Q: The target is glutaredoxin-1 from Protostomia, and the binder is an 86-residue minibinder.

Target: MARFEINERVKDFVDKKIASRKVVIFSKTTCPFCINAKKIFEEYQIDSNEIESIEIENDPDCSEIQSYLKSITGASTVPRVFINGQCIGGCNDTVRLHQQEHYRNFSLHQNQPNLSTKRKKTYNRRD

Starting design: QSENEKLAKKVHRRILKLLDAKDYFIKKGLMSDEDARRLMNLMMSIYDIAEKLDYNENSSKEEKKRAIEAMEKLFEEAEEIIKKLQ

Backbone model:
Amino acid sequence: MARFEINERVKDFVDKKIASRKVVIFSKTTCPFCINAKKIFEEYQIDSNEIESIEIENDPDCSEIQSYLKSITGASTVPRVFINGQCIGGCNDTVRLHQQEHYRNFSLHQNQPNLSTKRKKTYNRRD
Amino acid sequence: QSENEKLAKKVHRRILKLLDAKDYFIKKGLMSDEDARRLMNLMMSIYDIAEKLDYNENSSKEEKKRAIEAMEKLFEEAEEIIKKLQ
């Protein structure tokens, strides 16, 4: 398969997944950092149809997916976490956002006052 | 499963326990940013060693022993960070 066609297939796949759910996590099943990031989102009791983990370790396009993720986010590593189409980073960035109340305002709190709340802690917002 | 695969799984589970502890103490406000960063770096170093072993079936017995010893030293450093917060 020509490299142009692989790159277009990968771009289309990733872009559609990022847009398909409120929370999207590109992941590898046995990676402890991916497992940790997923546990953080479980605390917010997000509807299962609003969150998806994309396991890429057995995808034949795994390396191309990671290269594309690097081109759009700056990092190829998993987990790669998207909220409402925006990359928030990886495992460490997910933990930092979890500590802050504006984490709810950022994506999970859009006109949803019944989401679980945590007391705000000092945390620099990631651009 | 190969022997290296089984070792990598054990290492990953131990890293996950450290990640759980880190998250717990962060939520309690008891872990500094410096300690959280140092702990994460230790766990990433352990993970890299384990992954290199898992993907390199040609590792000698001595290379595997050195890798296991290096990971254990890093685990001890990580666990000491957690222990002083208890």
């Amino acid at each position: 398969m020509a490299r142009f066609e692989i790159n277009e297939r990968v771009k289309d796949f990733v872009d559609k997944k990022i847009a398909s759910r409120k929370v999207v996590i590109f992941s590898k099943t046995t990676c402890p950092f991916c497992i940790n990031a997923k546990k953080i989102f479980e605390e917010y009791q997000i509807d299962s149809n609003e969150i998806e983990s994309i396991e890429i370790e057995n995808d034949p396009d795994c390396s191309e997916i990671q290269s594309y993720l690097k081109s759009i986010t700056g990092a190829s590593t998993v987990p790669r976490v998207f909220i409402n189409g925006q990359c928030i980073g990886g495992c460490n960035d997910t933990v930092r956002l979890h500590q802050q109340e504006h984490y709810r305002n950022f994506s999970l709190h859009q006109n949803q006052p019944n989401l679980s709340t945590k007391r705000k802690k000092t945390y620099n917002r990631r651009d | 499963q190969s022997e290296n695969e089984k070792l990598a799984k054990k290492v990953h589970r131990r890293i996950l326990k450290l990640l759980d502890a880190k998250d717990y103490f962060i939520k309690k406000g008891l872990m500094s940013d410096e300690d959280a960063r140092r702990l994460m770096n230790l766990m990433m170093s352990i993970y890299d060693i384990a992954e290199k072993l898992d993907y390199n079936e040609n590792s000698s017995k001595e290379e595997k022993k050195r890798a296991i010893e290096a990971m254990e030293k890093l685990f001890e450093e990580a666990e000491e960070i957690i222990k002083k917060l208890q």

How does the binder sit?

A: All structures and outcomes here come from a prediction model, so real binding may differ. Two binder helices surround target Pro32 and Phe33. The first contributes His12, Ile15, Leu16 and Leu19, the second Met40, Met43, Met44 and Tyr47. Beside this largely nonpolar patch, binder Asp20 and Lys27 form salt bridges with target Lys39 and Glu43, and binder Asp23 hydrogen-bonds to target Asn36.

Q: What does R37E/M40F/M44Y do on the second helix?

A: It gives a predicted gain and becomes the working design. Binder Arg37 sits near the equally positive target Arg96, a pairing glutamate removes. Both new rings rest against target Phe33, with binder Tyr44 also reaching target Thr77, although Phe40 gives up methionine's contact with target Cys91. Charge relief and aromatic packing could both help, but their shares cannot be separated.

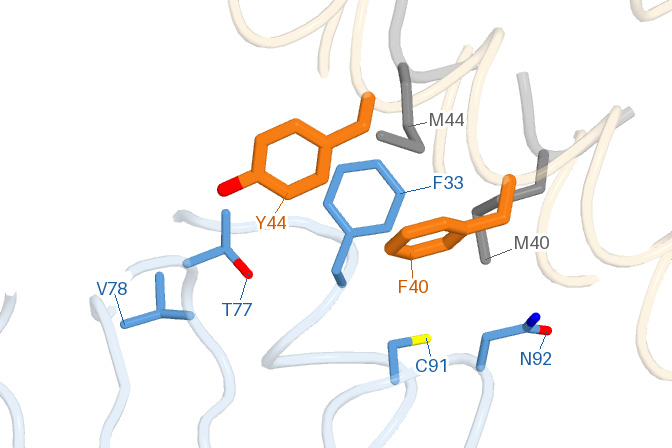
M40F and M44Y near target Phe33, Thr77 and Asn92, with old side chains gray, new ones orange and target residues blue. Throughout, dashed lines are the polar contacts of just the one model drawn; a bond that most other predictions lack is treated as absent in the text.

Q: What about D23N, on the first helix?

A: It is predicted to be harmless but no improvement, so Asp23 stays. The amide keeps the hydrogen bond to target Asn36, suggesting that this contact needs no charge. Binder Glu37 also picks up a hydrogen bond to target Asn92.

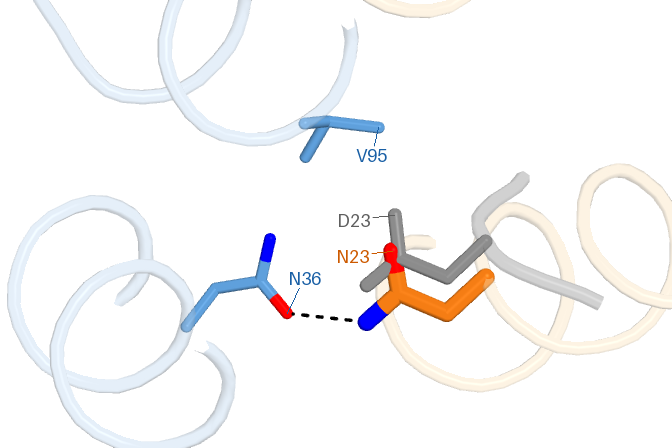
D23N beside target Asn36 and Val95.

Q: And L16F/F40M?

A: This design ranks far lower. Binder Leu16 fits against target Pro32 and Ile35, whereas phenylalanine only grazes them. The binder shifts, and its Ile26 leaves target Gln99. Met40 regains its original contacts, so the rigid ring at 16 may be the poorer fit, though losing the ring at 40 could matter too.

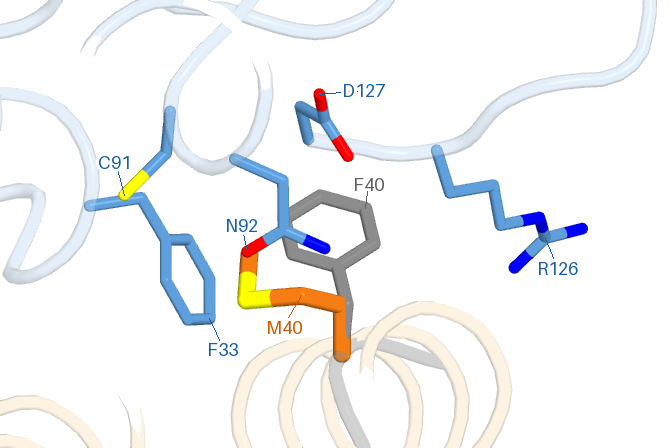
F40M near target Phe33, Cys91 and Asn92.

Q: How does H12I/K22T/D23L fare?

A: The model predicts a large loss. Binder His12 lies against target Pro32, which isoleucine hardly reaches, and Thr22 drops lysine's faint contacts. Leu23 cannot hydrogen-bond to target Asn36 and meets target Val95 instead. The binder moves, separating its Phe40 from target Phe33, so the mutations seem to disturb the central packing as well.

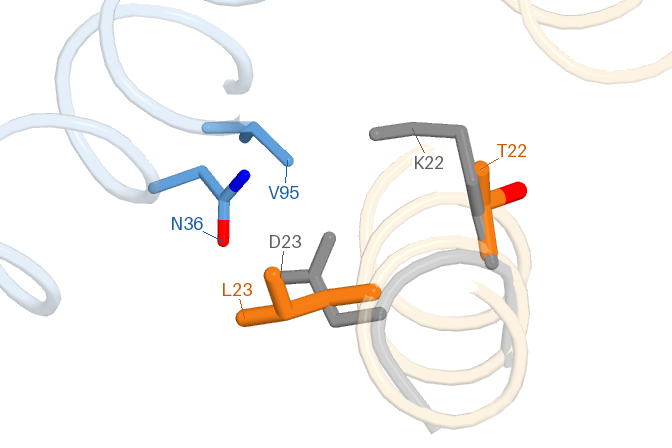
D23L and K22T with target Asn36 and Val95.

Q: What happens with L16Y/D23N/I26R?

A: It is predicted to bind worse. Binder Tyr16 keeps leucine's contacts and adds a hydrogen bond to target Lys39. However, Asn23 now only brushes target Asn36, and Arg26 loses isoleucine's close fit against target Gln99. Since D23N alone is harmless, the other mutations or the combination are the likelier cause.

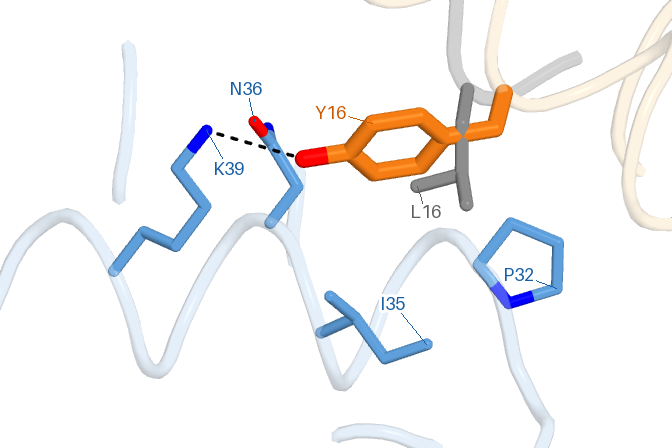
L16Y among target Pro32, Ile35, Asn36 and Lys39.

Q: What about D23E/F40I/Y44F?

A: It is far less likely to bind, by the model, which cannot place it reliably. In the working design, binder Asp23 bonds to target Asn36, while Phe40 and Tyr44 meet target Phe33. The mutations lengthen the acid, replace a ring with a branched chain and remove a hydroxyl, so even chemically modest swaps may add up.

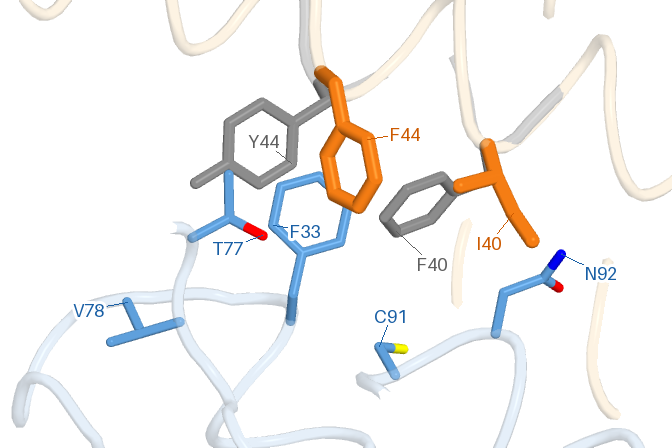
Y44F and F40I near target Phe33, Thr77 and Asn92.

Q: And L30K/A36R, in the connecting loop and second helix?

A: This is a large predicted gain, and it becomes the working design. Binder Ala36 makes no lasting contact, but arginine reaches across to hydrogen-bond with target Gln99 and lie along target Arg96, despite their shared charge. Binder Lys22, Lys27 and the Met31 backbone gain polar contacts with target Asn36, Glu43 and Gln99, respectively. Position 30 stays clear of the target, so Arg36 is the likelier contributor.

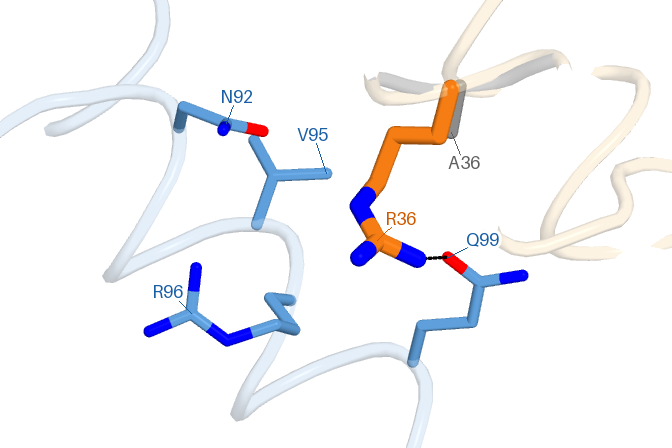
A36R with target Asn92, Val95, Arg96 and Gln99.

Q: How does I15V/F40Y/Y44L compare?

A: It ranks far lower, with no dependable placement. All the replaced binder residues touch target Phe33. Valine shortens one side chain, leucine removes a ring, and tyrosine brings a hydroxyl into a close-packed spot. Any of these could spoil the fit.

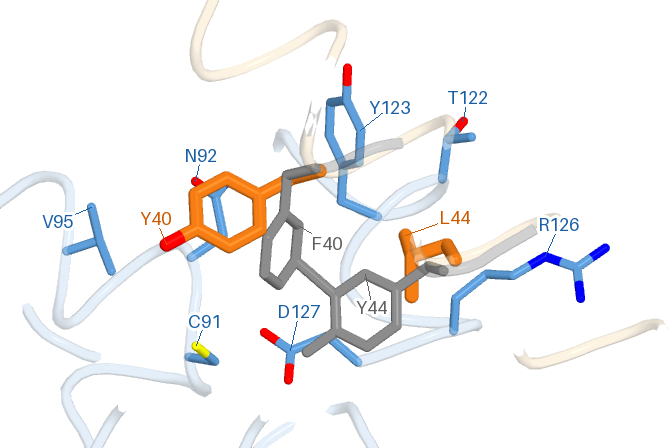
F40Y and Y44L near target Cys91, Asn92 and Val95.

Q: What does L16D/R36V/F40Y do?

A: It is predicted to bind far worse, and its position on the target is uncertain. Aspartate puts a charge where binder Leu16 meets the nonpolar target Pro32 and Ile35, and valine cannot supply Arg36's hydrogen bond to target Gln99. Both look costly, leaving the effect of Tyr40 unclear.

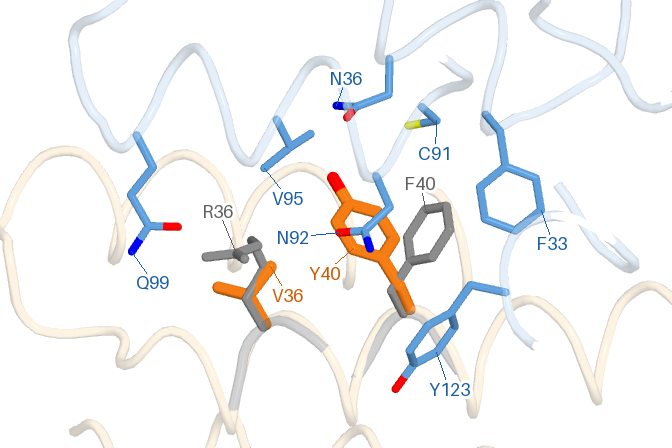
F40Y and R36V near target Phe33, Asn92, Val95 and Gln99.

Q: What about K22M, on the first helix?

A: It ranks higher and is carried forward as the working design. Binder Lys22 bonds to target Asn36 and touches Val95, while methionine has no stable partner. Binder Asp23 switches from target Asn36 to His98, coming near the like-charged Glu43, and binder Lys27 settles against target His102. Binder Leu19 leaves target Pro32, and binder Glu37 loses a salt bridge to target Arg96. These mixed changes do not clearly explain the gain.

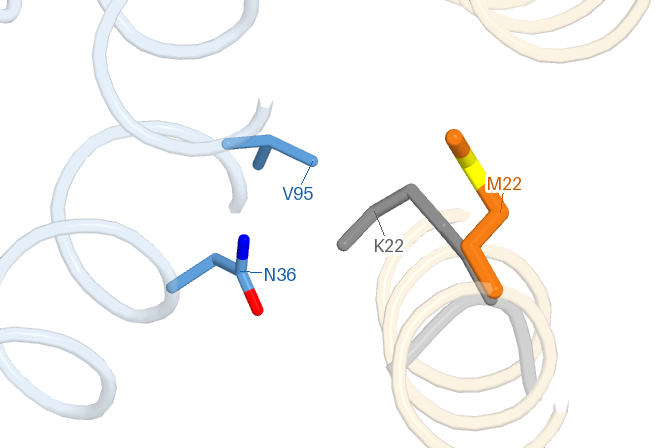
K22M near target Asn36 and Val95.

Q: And R36K, which keeps the charge?

A: It brings a large predicted loss. Binder Arg36 now hydrogen-bonds to target Asn92 and Gln99 and rests against Val95 and Arg96. Lysine retains only the Gln99 bond, and binder Asp23, Met31 and Glu37 lose hydrogen bonds too. Arginine's broad, flat guanidinium group, able to bond in several directions, appears to supply what charge alone cannot.

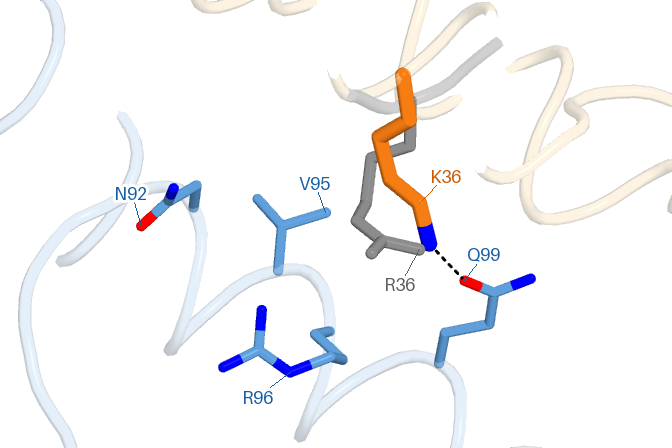
R36K with target Asn92, Val95, Arg96 and Gln99.

Q: What does G29E do in the loop?

A: The rank is essentially unchanged, and Gly29 is kept. Either residue only skims target Tyr103, so the added acid seems to find neither a partner nor an obstacle.

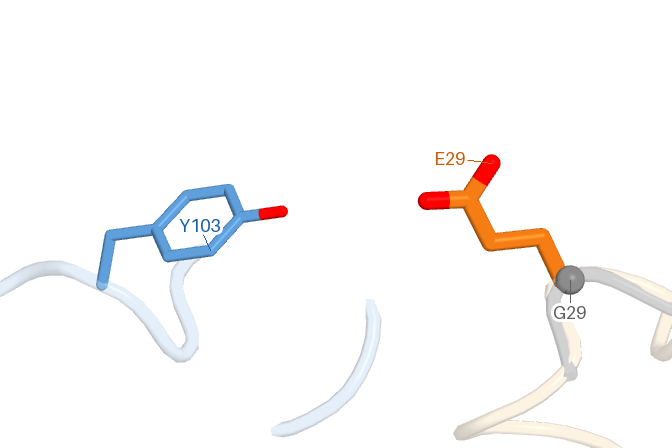
G29E beside target Tyr103.

Q: How about F40S?

A: By the model, it is far less likely to bind, and no reliable arrangement emerges. Binder Phe40 spans target Phe33, Cys91, Asn92 and Val95. Small, polar serine probably leaves that space unfilled, and as a lone mutation it shows how much the prediction depends on this position.

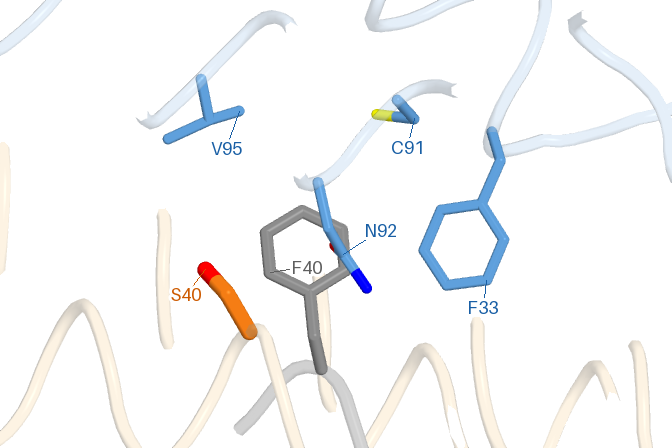
F40S among target Phe33, Cys91, Asn92 and Val95.

Q: And F25V/I26K, near the end of the first helix?

A: This design ranks lower. Valine loses binder Phe25's light touch on target Tyr103. Lys26 keeps isoleucine's contact with target Gln99 and adds a hydrogen bond to His98, but binder Asp23 loses its own bond to that histidine, and Lys27 parts from target Glu43 and His102. The new bond may come at its neighbors' expense.

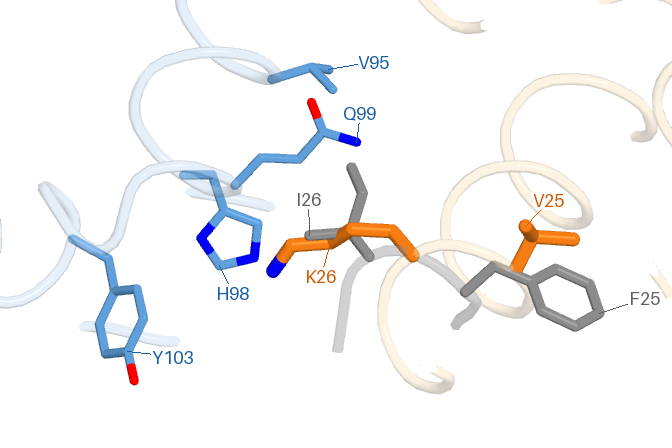
I26K and F25V near target His98, Gln99 and Tyr103.

Q: What happens with R36E?

A: It is predicted to be very harmful, leaving the model unsure where the binder sits. An acid might seem a natural partner for target Arg96, but glutamate is shorter than binder Arg36 and cannot donate its hydrogen bonds to target Asn92 and Gln99. As with lysine, shape and bonding seem to outweigh charge.

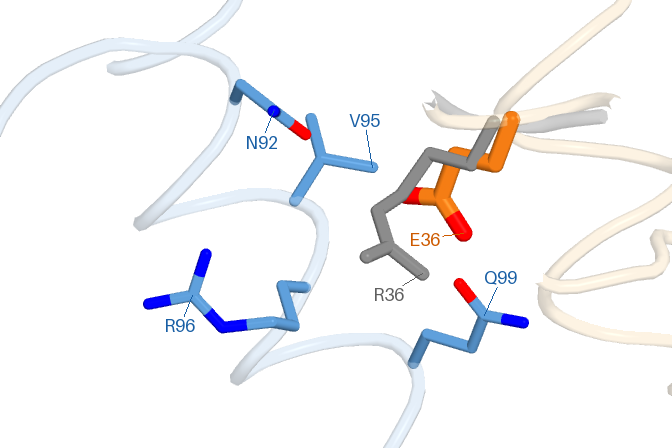
R36E with target Asn92, Val95, Arg96 and Gln99.

Q: What about L19Q/K27F/D33K?

A: A large loss is predicted, without a trustworthy complex to inspect. Glutamine makes binder position 19 polar where leucine leans on target Asn36, and phenylalanine cannot keep Lys27's salt bridge to target Glu43. Binder Asp33 scarcely meets target Gln99, so its charge reversal is harder to judge.

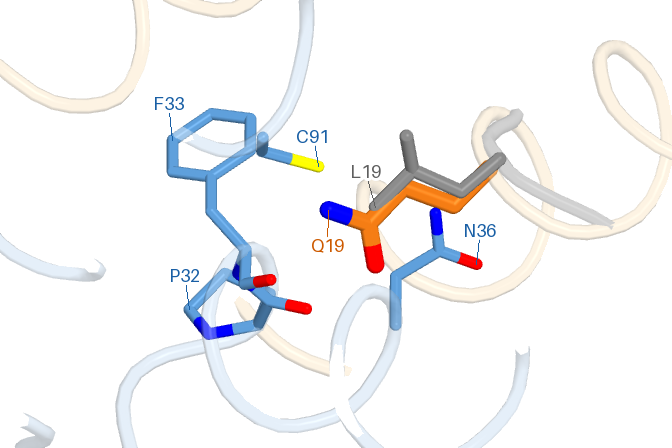
L19Q near target Pro32, Phe33 and Asn36.

Q: How does R36A/F40Y fare?

A: It is predicted to bind much worse. Binder Ala36 loses all of arginine's contacts, while Tyr40 keeps target Cys91 and Asn92 but leaves Phe33 and Val95. The binder shifts, and its Asp23, Lys27 and Glu37 lose contacts as well. Removing arginine could be enough to explain this, so tyrosine's share is uncertain.

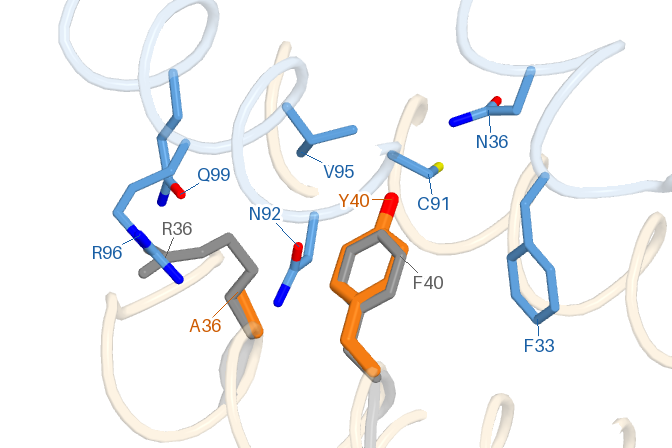
F40Y and R36A near target Phe33, Asn92, Arg96 and Gln99.

Q: And K30R, in the loop?

A: It ranks about level, so Lys30 remains. Both positive side chains make only glancing contact with target Tyr103, which probably leaves arginine's extra bonding capacity unused.

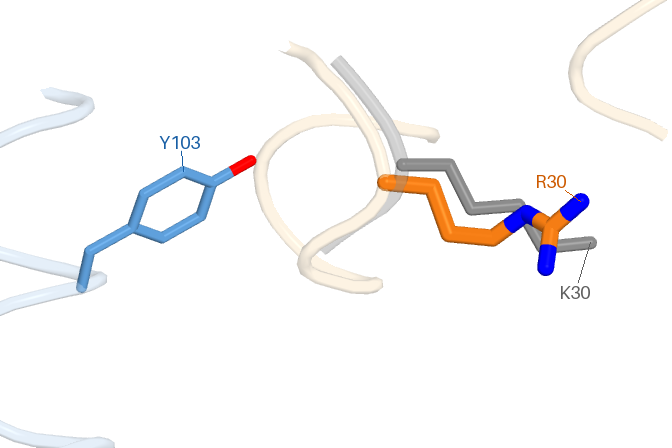
K30R beside target Tyr103.

Q: Which design is best overall?

A: The one carrying K22M/L30K/A36R/R37E/M40F/M44Y. It is predicted to bind far better than the start, and the model is confident about its interface.

Final design: QSENEKLAKKVHRRILKLLDAMDYFIKKGKMSDEDRERLFNLMYSIYDIAEKLDYNENSSKEEKKRAIEAMEKLFEEAEEIIKKLQ

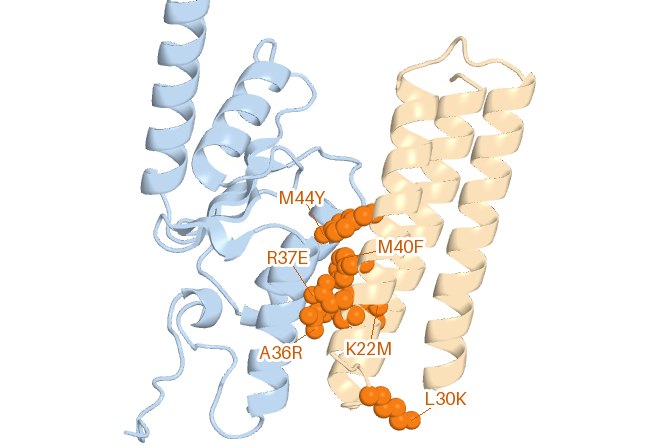
The whole final complex, with the target pale blue, the binder pale orange and side chains that differ from the start as orange spheres.

Q: What does this target want from a binder?

A: The predictions favor close, largely nonpolar packing around target Pro32, Phe33 and Ile35, supplied by binder His12, Ile15, Leu16, Phe40, Met43, Tyr44 and Tyr47. They also favor arginine at binder position 36, reaching target Asn92, Val95, Arg96 and Gln99. Single mutations give the clearest support for Arg36 and for a bulky side chain at 40; the other packing preferences rest on combined mutations or contacts alone.

Around that center, the favored design pairs binder Asp20 with target Lys39, binder Lys27 with target Glu43, and binder Asp23 with target His98. Methionine is preferred to lysine at binder position 22, for unclear reasons, and loop positions 29 and 30 tolerate the swaps tried.

The predictions argue against shrinking binder Phe40 to serine or replacing Arg36, even with lysine. More tentatively, they disfavor rings or an acid at binder position 16, tyrosine at 40, and positive side chains at 26, where a new contact can coincide with the loss of established ones.